Designing an antibody against a bacterial oxygenase ferredoxin

A histidine, just after a proline and a lysine in an exposed loop, is the landmark of this site on the ferredoxin subunit of a bacterial non-heme iron oxygenase. The binder is an antibody Fv. All structures and effects on binding described here are computed, and none has been tested experimentally.

Target sequence: MAMEKIAKLEDIPEGTMQHVEVGLEDVAIYHTSDGVYATSDVCTHASEQLSRGRLDGCIVACPKHGGKFDVRTGAAVAFPCVIPLQTFPVEIRDGMVYVDVD

Starting antibody: VH: EVQLQESGPGLAKPSQTLSLTCSVTGSSVTSDYWNWIRKFPGNKLEYMGYIRYDGDTDYNPSLKSQISITRDTSKNHYYLQLNSVTTEDTATYYCARDVWGQPFLYVWGTGTTVTVSS VL: DIVLTQSPASLPVSLGQRATISCRASKSLLRSGLIFLHWYQQKPGQPPKPLIYLVSYLQSGVPARFSGSGSGTDFTLNIHPVEEEDAATYYCQHEYFGLTTFGGGTKLEIK

Co-folded model of the target and the binder:
Amino acid sequence: MAMEKIAKLEDIPEGTMQHVEVGLEDVAIYHTSDGVYATSDVCTHASEQLSRGRLDGCIVACPKHGGKFDVRTGAAVAFPCVIPLQTFPVEIRDGMVYVDVD
Amino acid sequence: EVQLQESGPGLAKPSQTLSLTCSVTGSSVTSDYWNWIRKFPGNKLEYMGYIRYDGDTDYNPSLKSQISITRDTSKNHYYLQLNSVTTEDTATYYCARDVWGQPFLYVWGTGTTVTVSS
Amino acid sequence: DIVLTQSPASLPVSLGQRATISCRASKSLLRSGLIFLHWYQQKPGQPPKPLIYLVSYLQSGVPARFSGSGSGTDFTLNIHPVEEEDAATYYCQHEYFGLTTFGGGTKLEIK
Repeated sequence: MAMEKIAKLEDIPEGTMQHVEVGLEDVAIYHTSDGVYATSDVCTHASEQLSRGRLDGCIVACPKHGGKFDVRTGAAVAFPCVIPLQTFPVEIRDGMVYVDVD
Repeated sequence: EVQLQESGPGLAKPSQTLSLTCSVTGSSVTSDYWNWIRKFPGNKLEYMGYIRYDGDTDYNPSLKSQISITRDTSKNHYYLQLNSVTTEDTATYYCARDVWGQPFLYVWGTGTTVTVSS
Repeated sequence: DIVLTQSPASLPVSLGQRATISCRASKSLLRSGLIFLHWYQQKPGQPPKPLIYLVSYLQSGVPARFSGSGSGTDFTLNIHPVEEEDAATYYCQHEYFGLTTFGGGTKLEIK
């Protein structure tokens, strides 16, 4: 599956995250000091939008119950979340963010 | 321990507005999501809508023109208002709360039955 | 607009046998590798109680004789062996971004 161009990197300031729809997937794009990452925007604890939560470094906190995930790996890192997020490959080409949802 | 209890009129007439109360103990209505669900004769369940921690609401599209969910944070109650009821609104009404650590509706009230008839 | 269709509506089963309850969605429920499809048990005079979440995860305190499976649009609740206390109505439920729909219910009866 080809990478899809979704945003200018400059439109996602460092320390922020953005919801995008890529094909049929709800995706969160995170601009961290470690890089740009993408996961499902759907909290695995409850179908809540993670991009409406808080991003602290590489840790996103779900707005509903405060469950936390490492955005680099999708790993659940704070109870009650135990099921990891699906992650998606990201490439930056000519200042544009590309994501592969397959 | 979080507990929810519905109360309502038991009987309503067609074209009236139905008003129900959910009394909440053990948690604040300013946290989490607070839901209304009804069960019709014949055991069909219908999700009606929610009011969330910040007061925002969302409703089942089929009910959107009739329904209002509100709250009173000082009493720790939330409410269902259903306008222009018909006999098809006869049901047992439940309030229910999402629970921290659970992905679905975990805590329900015991239900209150409302009959809509002339 | 997702519709959940349960079958059968009524399911008589002998003690010790297997009960199989079907829930079919009008559209795929798969979102980012997850399926927010849950099962509830409701006994007469009681509110619904959670049973299984995310297709196959057993709620705490639920006996291992309950299991869930499925993918995409077709989901199954299995009870084996069926015990007297399992007589109830079973509902599947889908939720996504705060809104919920329920299946029509399956009444399990011990014959």

Numbering runs sequentially along each chain. Antibody residues are marked heavy-chain or light-chain, and the rest belong to the target. At the start, heavy-chain W100 lies against the landmark H65 and against F79 and P80, while light-chain loops cover the stretch from S40 to Q49 and reach E25 and D26. Each step alters the parent sequence, the best design so far, and is compared with it.

Problem 1. Heavy-chain D32 in CDR-H1 only grazes K64 and H65. Light-chain S32 in CDR-L1 hydrogen-bonds to E25 and S40, and its backbone also bonds to E25. What follows from heavy-chain D32G with light-chain S32G?

Solution. Predicted affinity is higher, and this becomes the parent sequence. The heavy-chain glycine has no steady contact, while the light-chain glycine keeps the backbone bond to E25. Heavy-chain Y53 gains packing and a hydrogen bond at P63, and heavy-chain D98 bonds to H65. Removing side chains may let the loops settle better, though neither change can be credited alone.

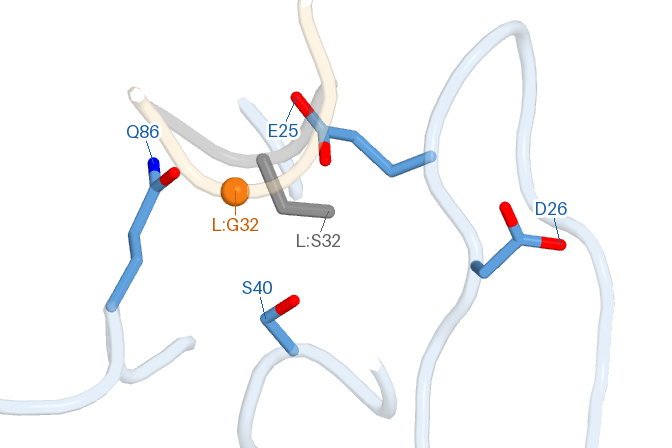
Light-chain S32G near target E25, D26, S40 and Q86, with the old side chain gray, the new one orange and target residues blue. The close-ups each come from a single predicted structure, whose polar contacts are dashed; the description keeps to bonds found in a majority of the models.

Problem 2. Heavy-chain Y33 hydrogen-bonds to E48 and packs against E48 and K64. Light-chain G32 holds E25 through its backbone. How do heavy-chain Y33H and light-chain G32A fare?

Solution. Computed binding goes down sharply, and the model cannot place the antibody reliably. The smaller ring may cover K64 poorly, or the added methyl may disturb CDR-L1.

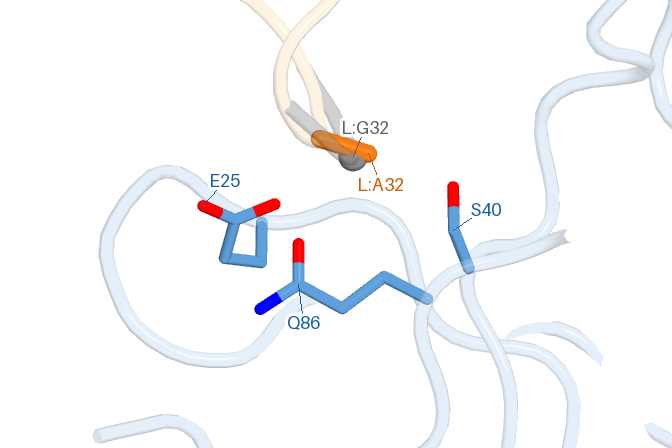
Light-chain G32A near target E25, S40 and Q86.

Problem 3. Light-chain Y96 in CDR-L3 packs against D26 and hydrogen-bonds to it. What happens with light-chain Y96R plus heavy-chain Y33F, which removes the hydroxyl bonded to E48?

Solution. The ranking is about level, so the parent sequence stays. The phenylalanine still packs against E48 and K64, and the arginine forms salt bridges with E21 and D26. A positive charge suits this acidic patch, but lost contacts, including heavy-chain Y53 packing on P63, may offset it.

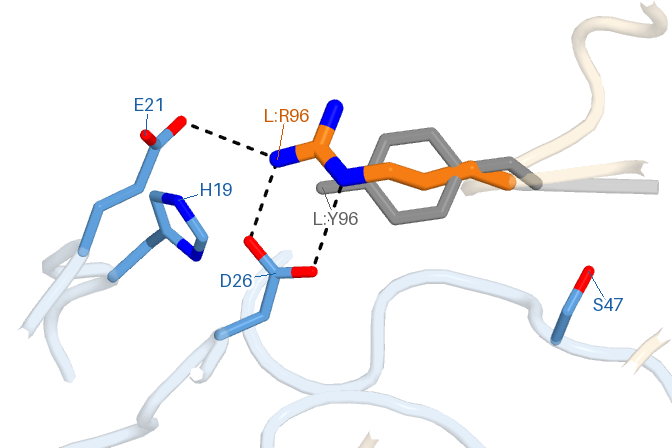
Light-chain Y96R near target H19, E21, D26 and S47.

Problem 4. Heavy-chain V99 in CDR-H3 just brushes H65. What if heavy-chain V99I accompanies light-chain Y96E, replacing the tyrosine bonded to D26?

Solution. The pair is strongly disfavored by the calculation and gives no dependable complex. Repulsion between the glutamate and D26 is a plausible cause, although the larger isoleucine may contribute.

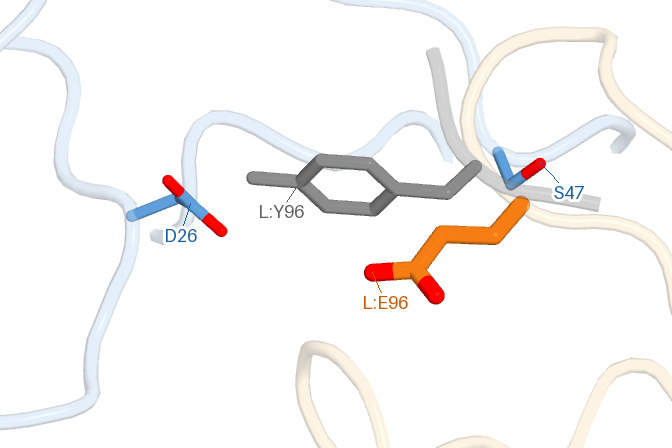
Light-chain Y96E near target D26 and S47.

Problem 5. Heavy-chain G101 in CDR-H3 has only slight contact with H45 and H65. Where does heavy-chain G101T rank when joined by light-chain Y96D, again at the D26 contact?

Solution. It ranks lower. The threonine packs against F79, but the aspartate loses D26 and only skims S47. The backbone bonds from light-chain G32 to E25 and light-chain G33 to Q86 also disappear. An acid again seems ill suited to this acidic edge.

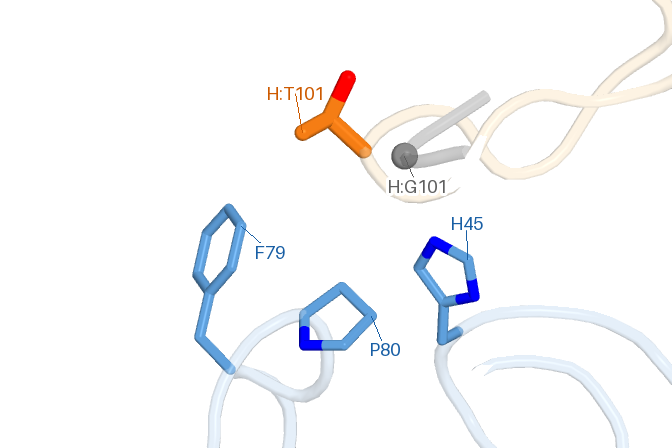
Heavy-chain G101T near target H45, F79 and P80.

Problem 6. Light-chain F97 rests among H19, D26, D41, V42, E48 and Q49, with a backbone bond to S47. What comes of light-chain F97K together with light-chain G32Q, at the E25 contact?

Solution. Predicted affinity is much lower, and the binding geometry becomes uncertain. Despite the nearby acids, a flexible lysine probably cannot replace the broad packing of a ring. The glutamine could also be responsible.

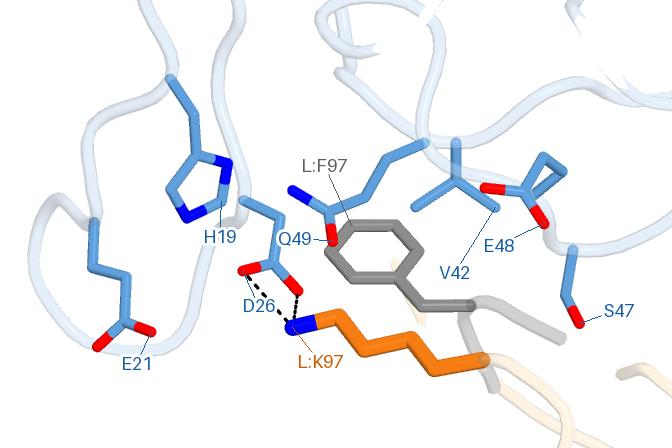
Light-chain F97K near target H19, E21, D26, V42, S47, E48 and Q49.

Problem 7. Heavy-chain R52 in CDR-H2 lightly touches the target's own R52 and P63. Light-chain L34 packs against T44 and I83. What is the effect of heavy-chain R52W and light-chain L34T?

Solution. The design scores below the parent sequence, with no reliable placement. Any relief from separating like charges may be outweighed by tryptophan's bulk or by threonine's shorter reach toward I83.

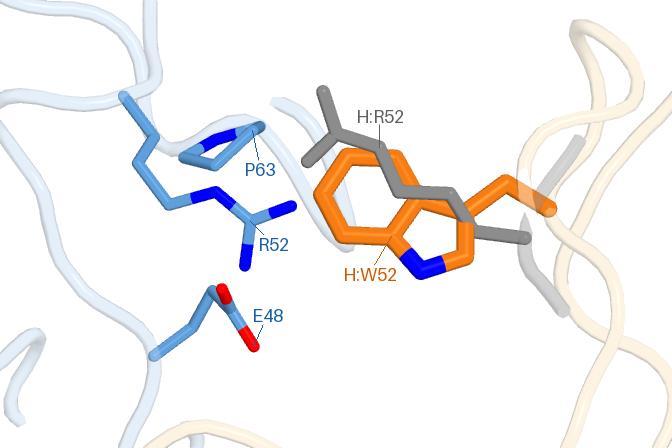
Heavy-chain R52W near target E48, R52 and P63.

Problem 8. Heavy-chain D98 packs against H65 and hydrogen-bonds to it, as light-chain Y96 does with D26. How does the calculation treat heavy-chain D98G with light-chain Y96F?

Solution. Computed binding falls steeply, and no trustworthy complex emerges. Both changes remove hydrogen-bonding groups, so either loss could explain the result.

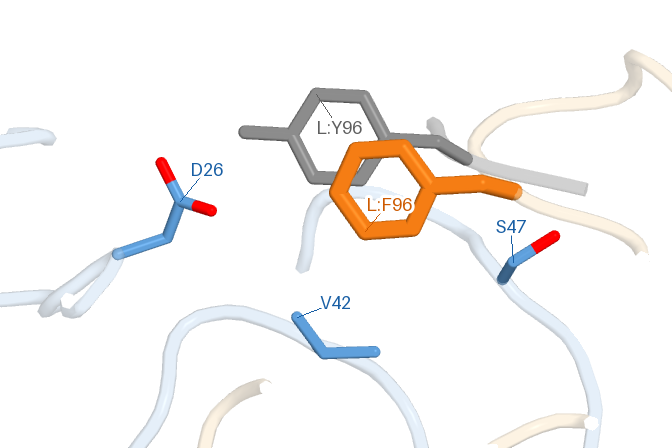
Light-chain Y96F near target D26, V42 and S47.

Problem 9. Light-chain G32S restores the starting serine at the E25 contact, and light-chain L34I reshapes the side chain lying on T44 and I83. What results?

Solution. This version ranks lower. The isoleucine keeps both partners, but the serine bonds to S40 instead of E25. Light-chain R31 loses its salt bridge to D26, and light-chain G33 its bond to Q86. Together with step 1, this suggests that glycine helps CDR-L1 lie well against the target.

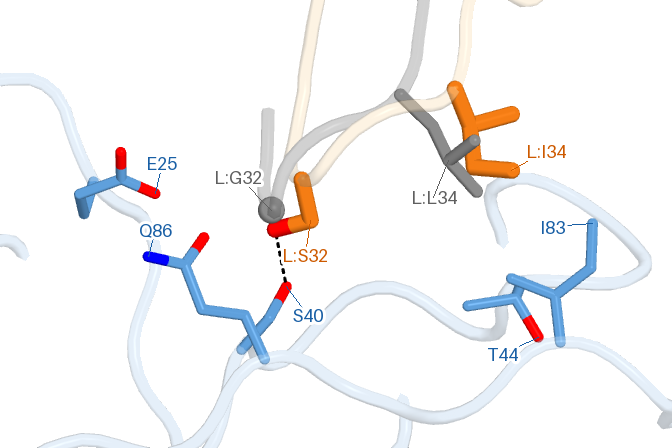
Light-chain G32S and L34I near target E25, S40, T44, I83 and Q86.

Problem 10. Light-chain F36 covers V42 and T44 through S47. Light-chain E95 has a backbone bond to S47 and a salt bridge to K64. What do light-chain F36N and E95Q do?

Solution. Predicted affinity drops a long way, and the antibody's position is unresolved. Asparagine offers little of the ring's flat surface and glutamine cannot form the salt bridge, so both may cost something.

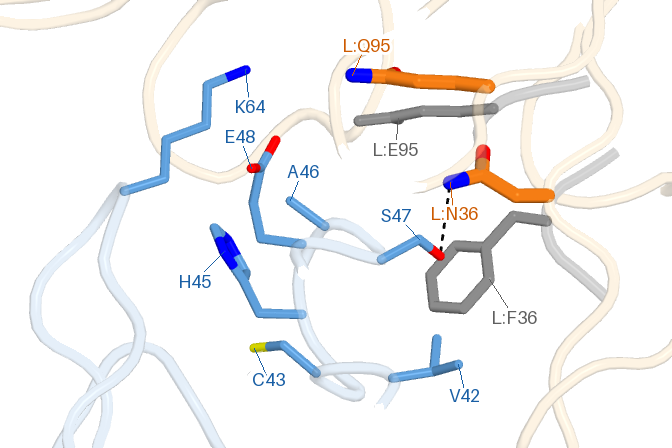
Light-chain F36N and E95Q near target V42, C43, H45, A46, S47, E48 and K64.

Problem 11. Heavy-chain Y33F, at the E48 and K64 contact, now comes with light-chain L34N, at the T44 and I83 contact. How does this pair compare?

Solution. It scores far below the parent sequence and yields no convincing complex. Since heavy-chain Y33F appears without net harm in step 3, suspicion falls on the asparagine, a polar group facing the hydrophobic I83.

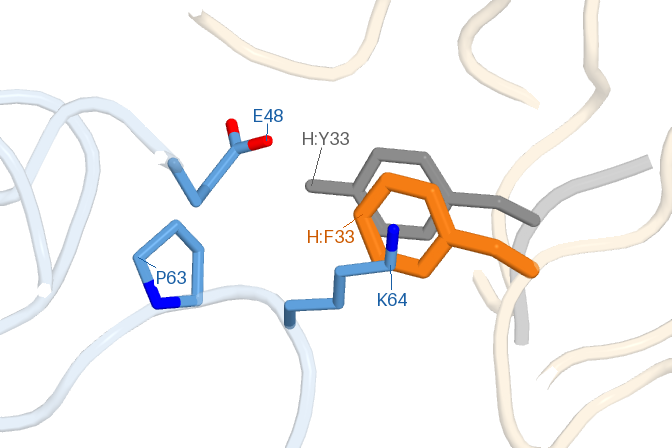
Heavy-chain Y33F near target E48, P63 and K64.

Problem 12. What happens when heavy-chain G101N adds a side chain near H45 and H65, and light-chain Y96W enlarges the ring bonded to D26?

Solution. Computed binding goes down. The asparagine packs against F79, but heavy-chain W100 loses its hold on H65, and the new tryptophan only grazes D26 and S47. Its ring may be poorly shaped to donate a hydrogen bond to D26.

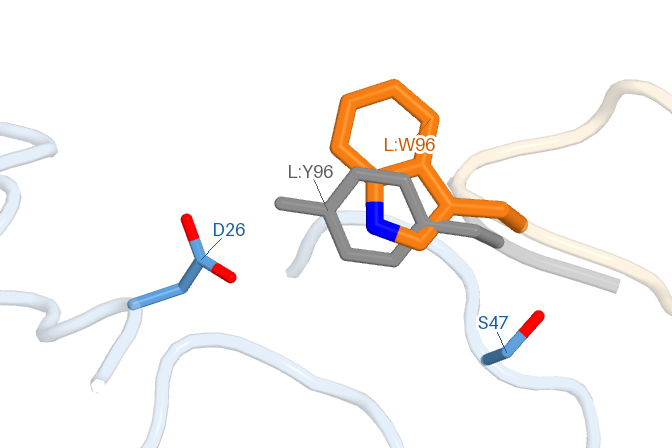
Light-chain Y96W near target D26 and S47.

Problem 13. Light-chain G98 in CDR-L3 makes only faint contact with S47 and E48, as heavy-chain G101 does with H45 and H65. What follows from heavy-chain G101L and light-chain G98S?

Solution. The pair is favored by the calculation and becomes the parent sequence. The serine hydrogen-bonds to E48 and K64, while the leucine merely brushes H45. Heavy-chain W100 trades a hydrogen bond at H65 for one at H45, and heavy-chain Y50 bonds to target R52. A small hydroxyl between opposite charges is an attractive explanation, but the leucine may help indirectly.

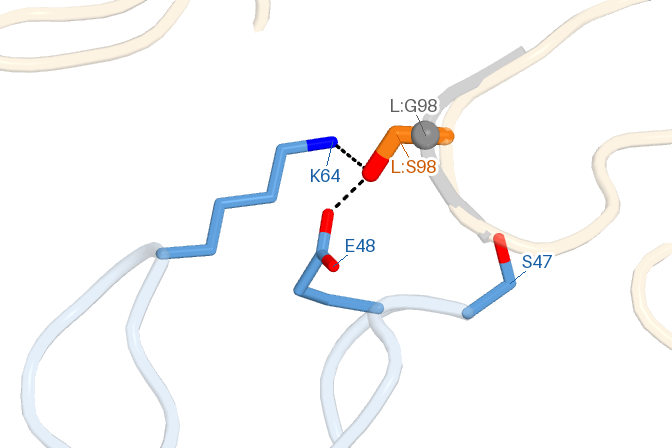
Light-chain G98S near target S47, E48 and K64.

Problem 14. Heavy-chain Y33 still bonds to E48, and light-chain Y96 to D26. How do heavy-chain Y33F and light-chain Y96H fare?

Solution. Predicted affinity is essentially unchanged, and the parent sequence stays. The histidine preserves the bond to D26. The phenylalanine keeps K64 but loses E48, and light-chain E95 loses its salt bridge to K64. The histidine's ring nitrogen can apparently stand in for the tyrosine hydroxyl.

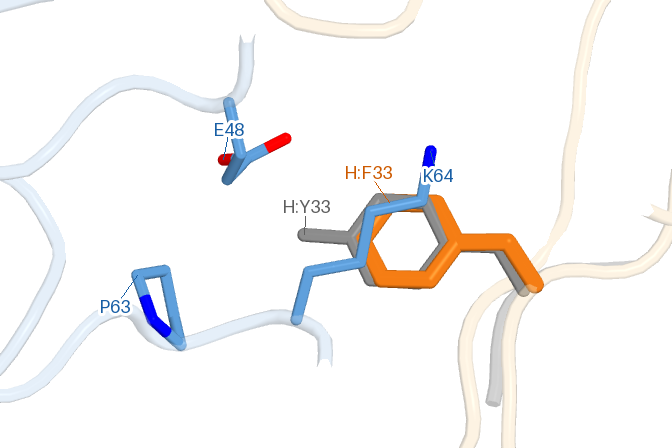
Heavy-chain Y33F near target E48, P63 and K64.

Problem 15. Light-chain R31 bonds to the L24 backbone and forms a salt bridge with D26. What comes of light-chain R31K with light-chain Y96H, at the other D26 contact?

Solution. The design scores above the parent sequence and replaces it. Lysine keeps both of the arginine's interactions, and histidine bonds to D26. Light-chain F97 gains D41 and loses E48, and the salt bridge from light-chain E95 to K64 goes. These contacts do not clearly explain the gain.

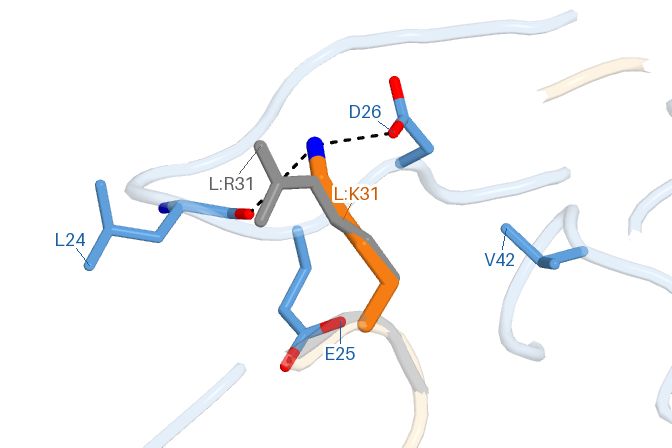
Light-chain R31K near target L24, E25, D26 and V42.

Problem 16. Heavy-chain Y53 packs against P63 and hydrogen-bonds to its backbone, while light-chain G32 bonds to E25. What is the effect of heavy-chain Y53F with light-chain G32Q?

Solution. The design ranks much lower. The phenylalanine keeps the packing but loses the hydrogen bond. The glutamine bonds to S40 and the backbones of V42 and Q86, yet the E25 bond disappears, as do the contacts of light-chain G33 with Q86 and light-chain F36 with V42. The new side chain may gain its bonds by displacing its loop.

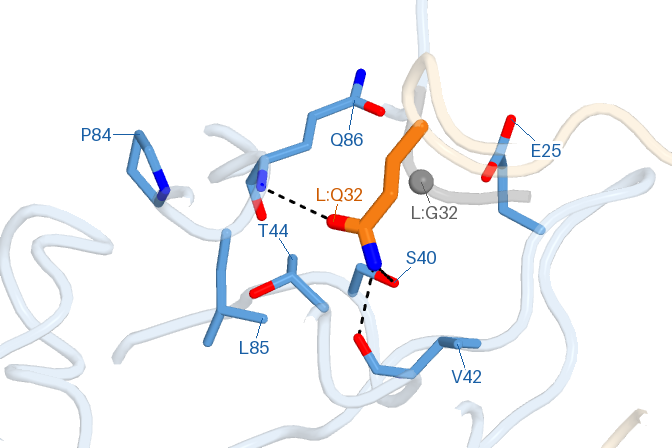
Light-chain G32Q near target E25, S40, V42, T44, P84, L85 and Q86.

The best design comes from step 15 and carries heavy-chain D32G and G101L with light-chain R31K, S32G, Y96H and G98S. Its predicted affinity is much higher than at the start, and its modeled interface is moderately confident.

Final antibody: VH: EVQLQESGPGLAKPSQTLSLTCSVTGSSVTSGYWNWIRKFPGNKLEYMGYIRYDGDTDYNPSLKSQISITRDTSKNHYYLQLNSVTTEDTATYYCARDVWLQPFLYVWGTGTTVTVSS VL: DIVLTQSPASLPVSLGQRATISCRASKSLLKGGLIFLHWYQQKPGQPPKPLIYLVSYLQSGVPARFSGSGSGTDFTLNIHPVEEEDAATYYCQHEHFSLTTFGGGTKLEIK

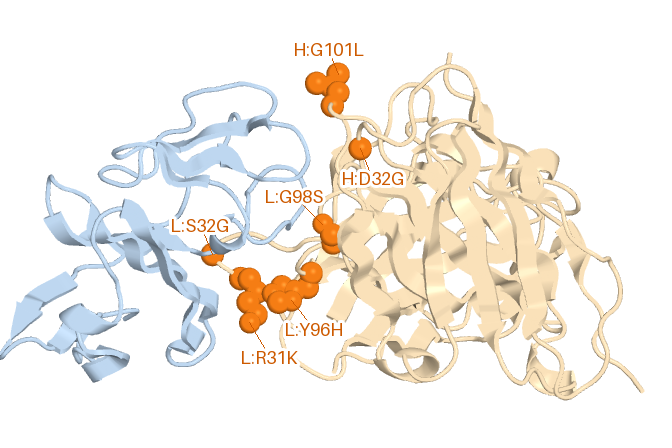
The whole final complex, with the target pale blue, the antibody pale orange and side chains that differ from the start as orange spheres.

Because every step pairs changes, the lessons for single positions are inferences. The predictions favor aromatic rings over the target's loops: light-chain F36 and F97 around V42 and S47, heavy-chain W100 on H65, F79 and P80, and heavy-chain Y33 and Y53 on K64 and P63. Phenylalanine can be tolerated at heavy-chain 33. Leucine at light-chain 34 suits T44 and I83, and leucine is also accepted at heavy-chain 101.

At the acidic edge around D26, the predictions favor lysine at light-chain 31 and a hydrogen-bond donor such as histidine or tyrosine at light-chain 96. Around E48, K64 and H65, they favor serine at light-chain 98 and aspartate at heavy-chain 98. Glycine is preferred at light-chain 32, where the backbone meets E25, and accompanies the gain at heavy-chain 32. The calculations argue against acids facing D26, any of the side chains tried at light-chain 32, and polar replacements for light-chain L34, F36 or F97.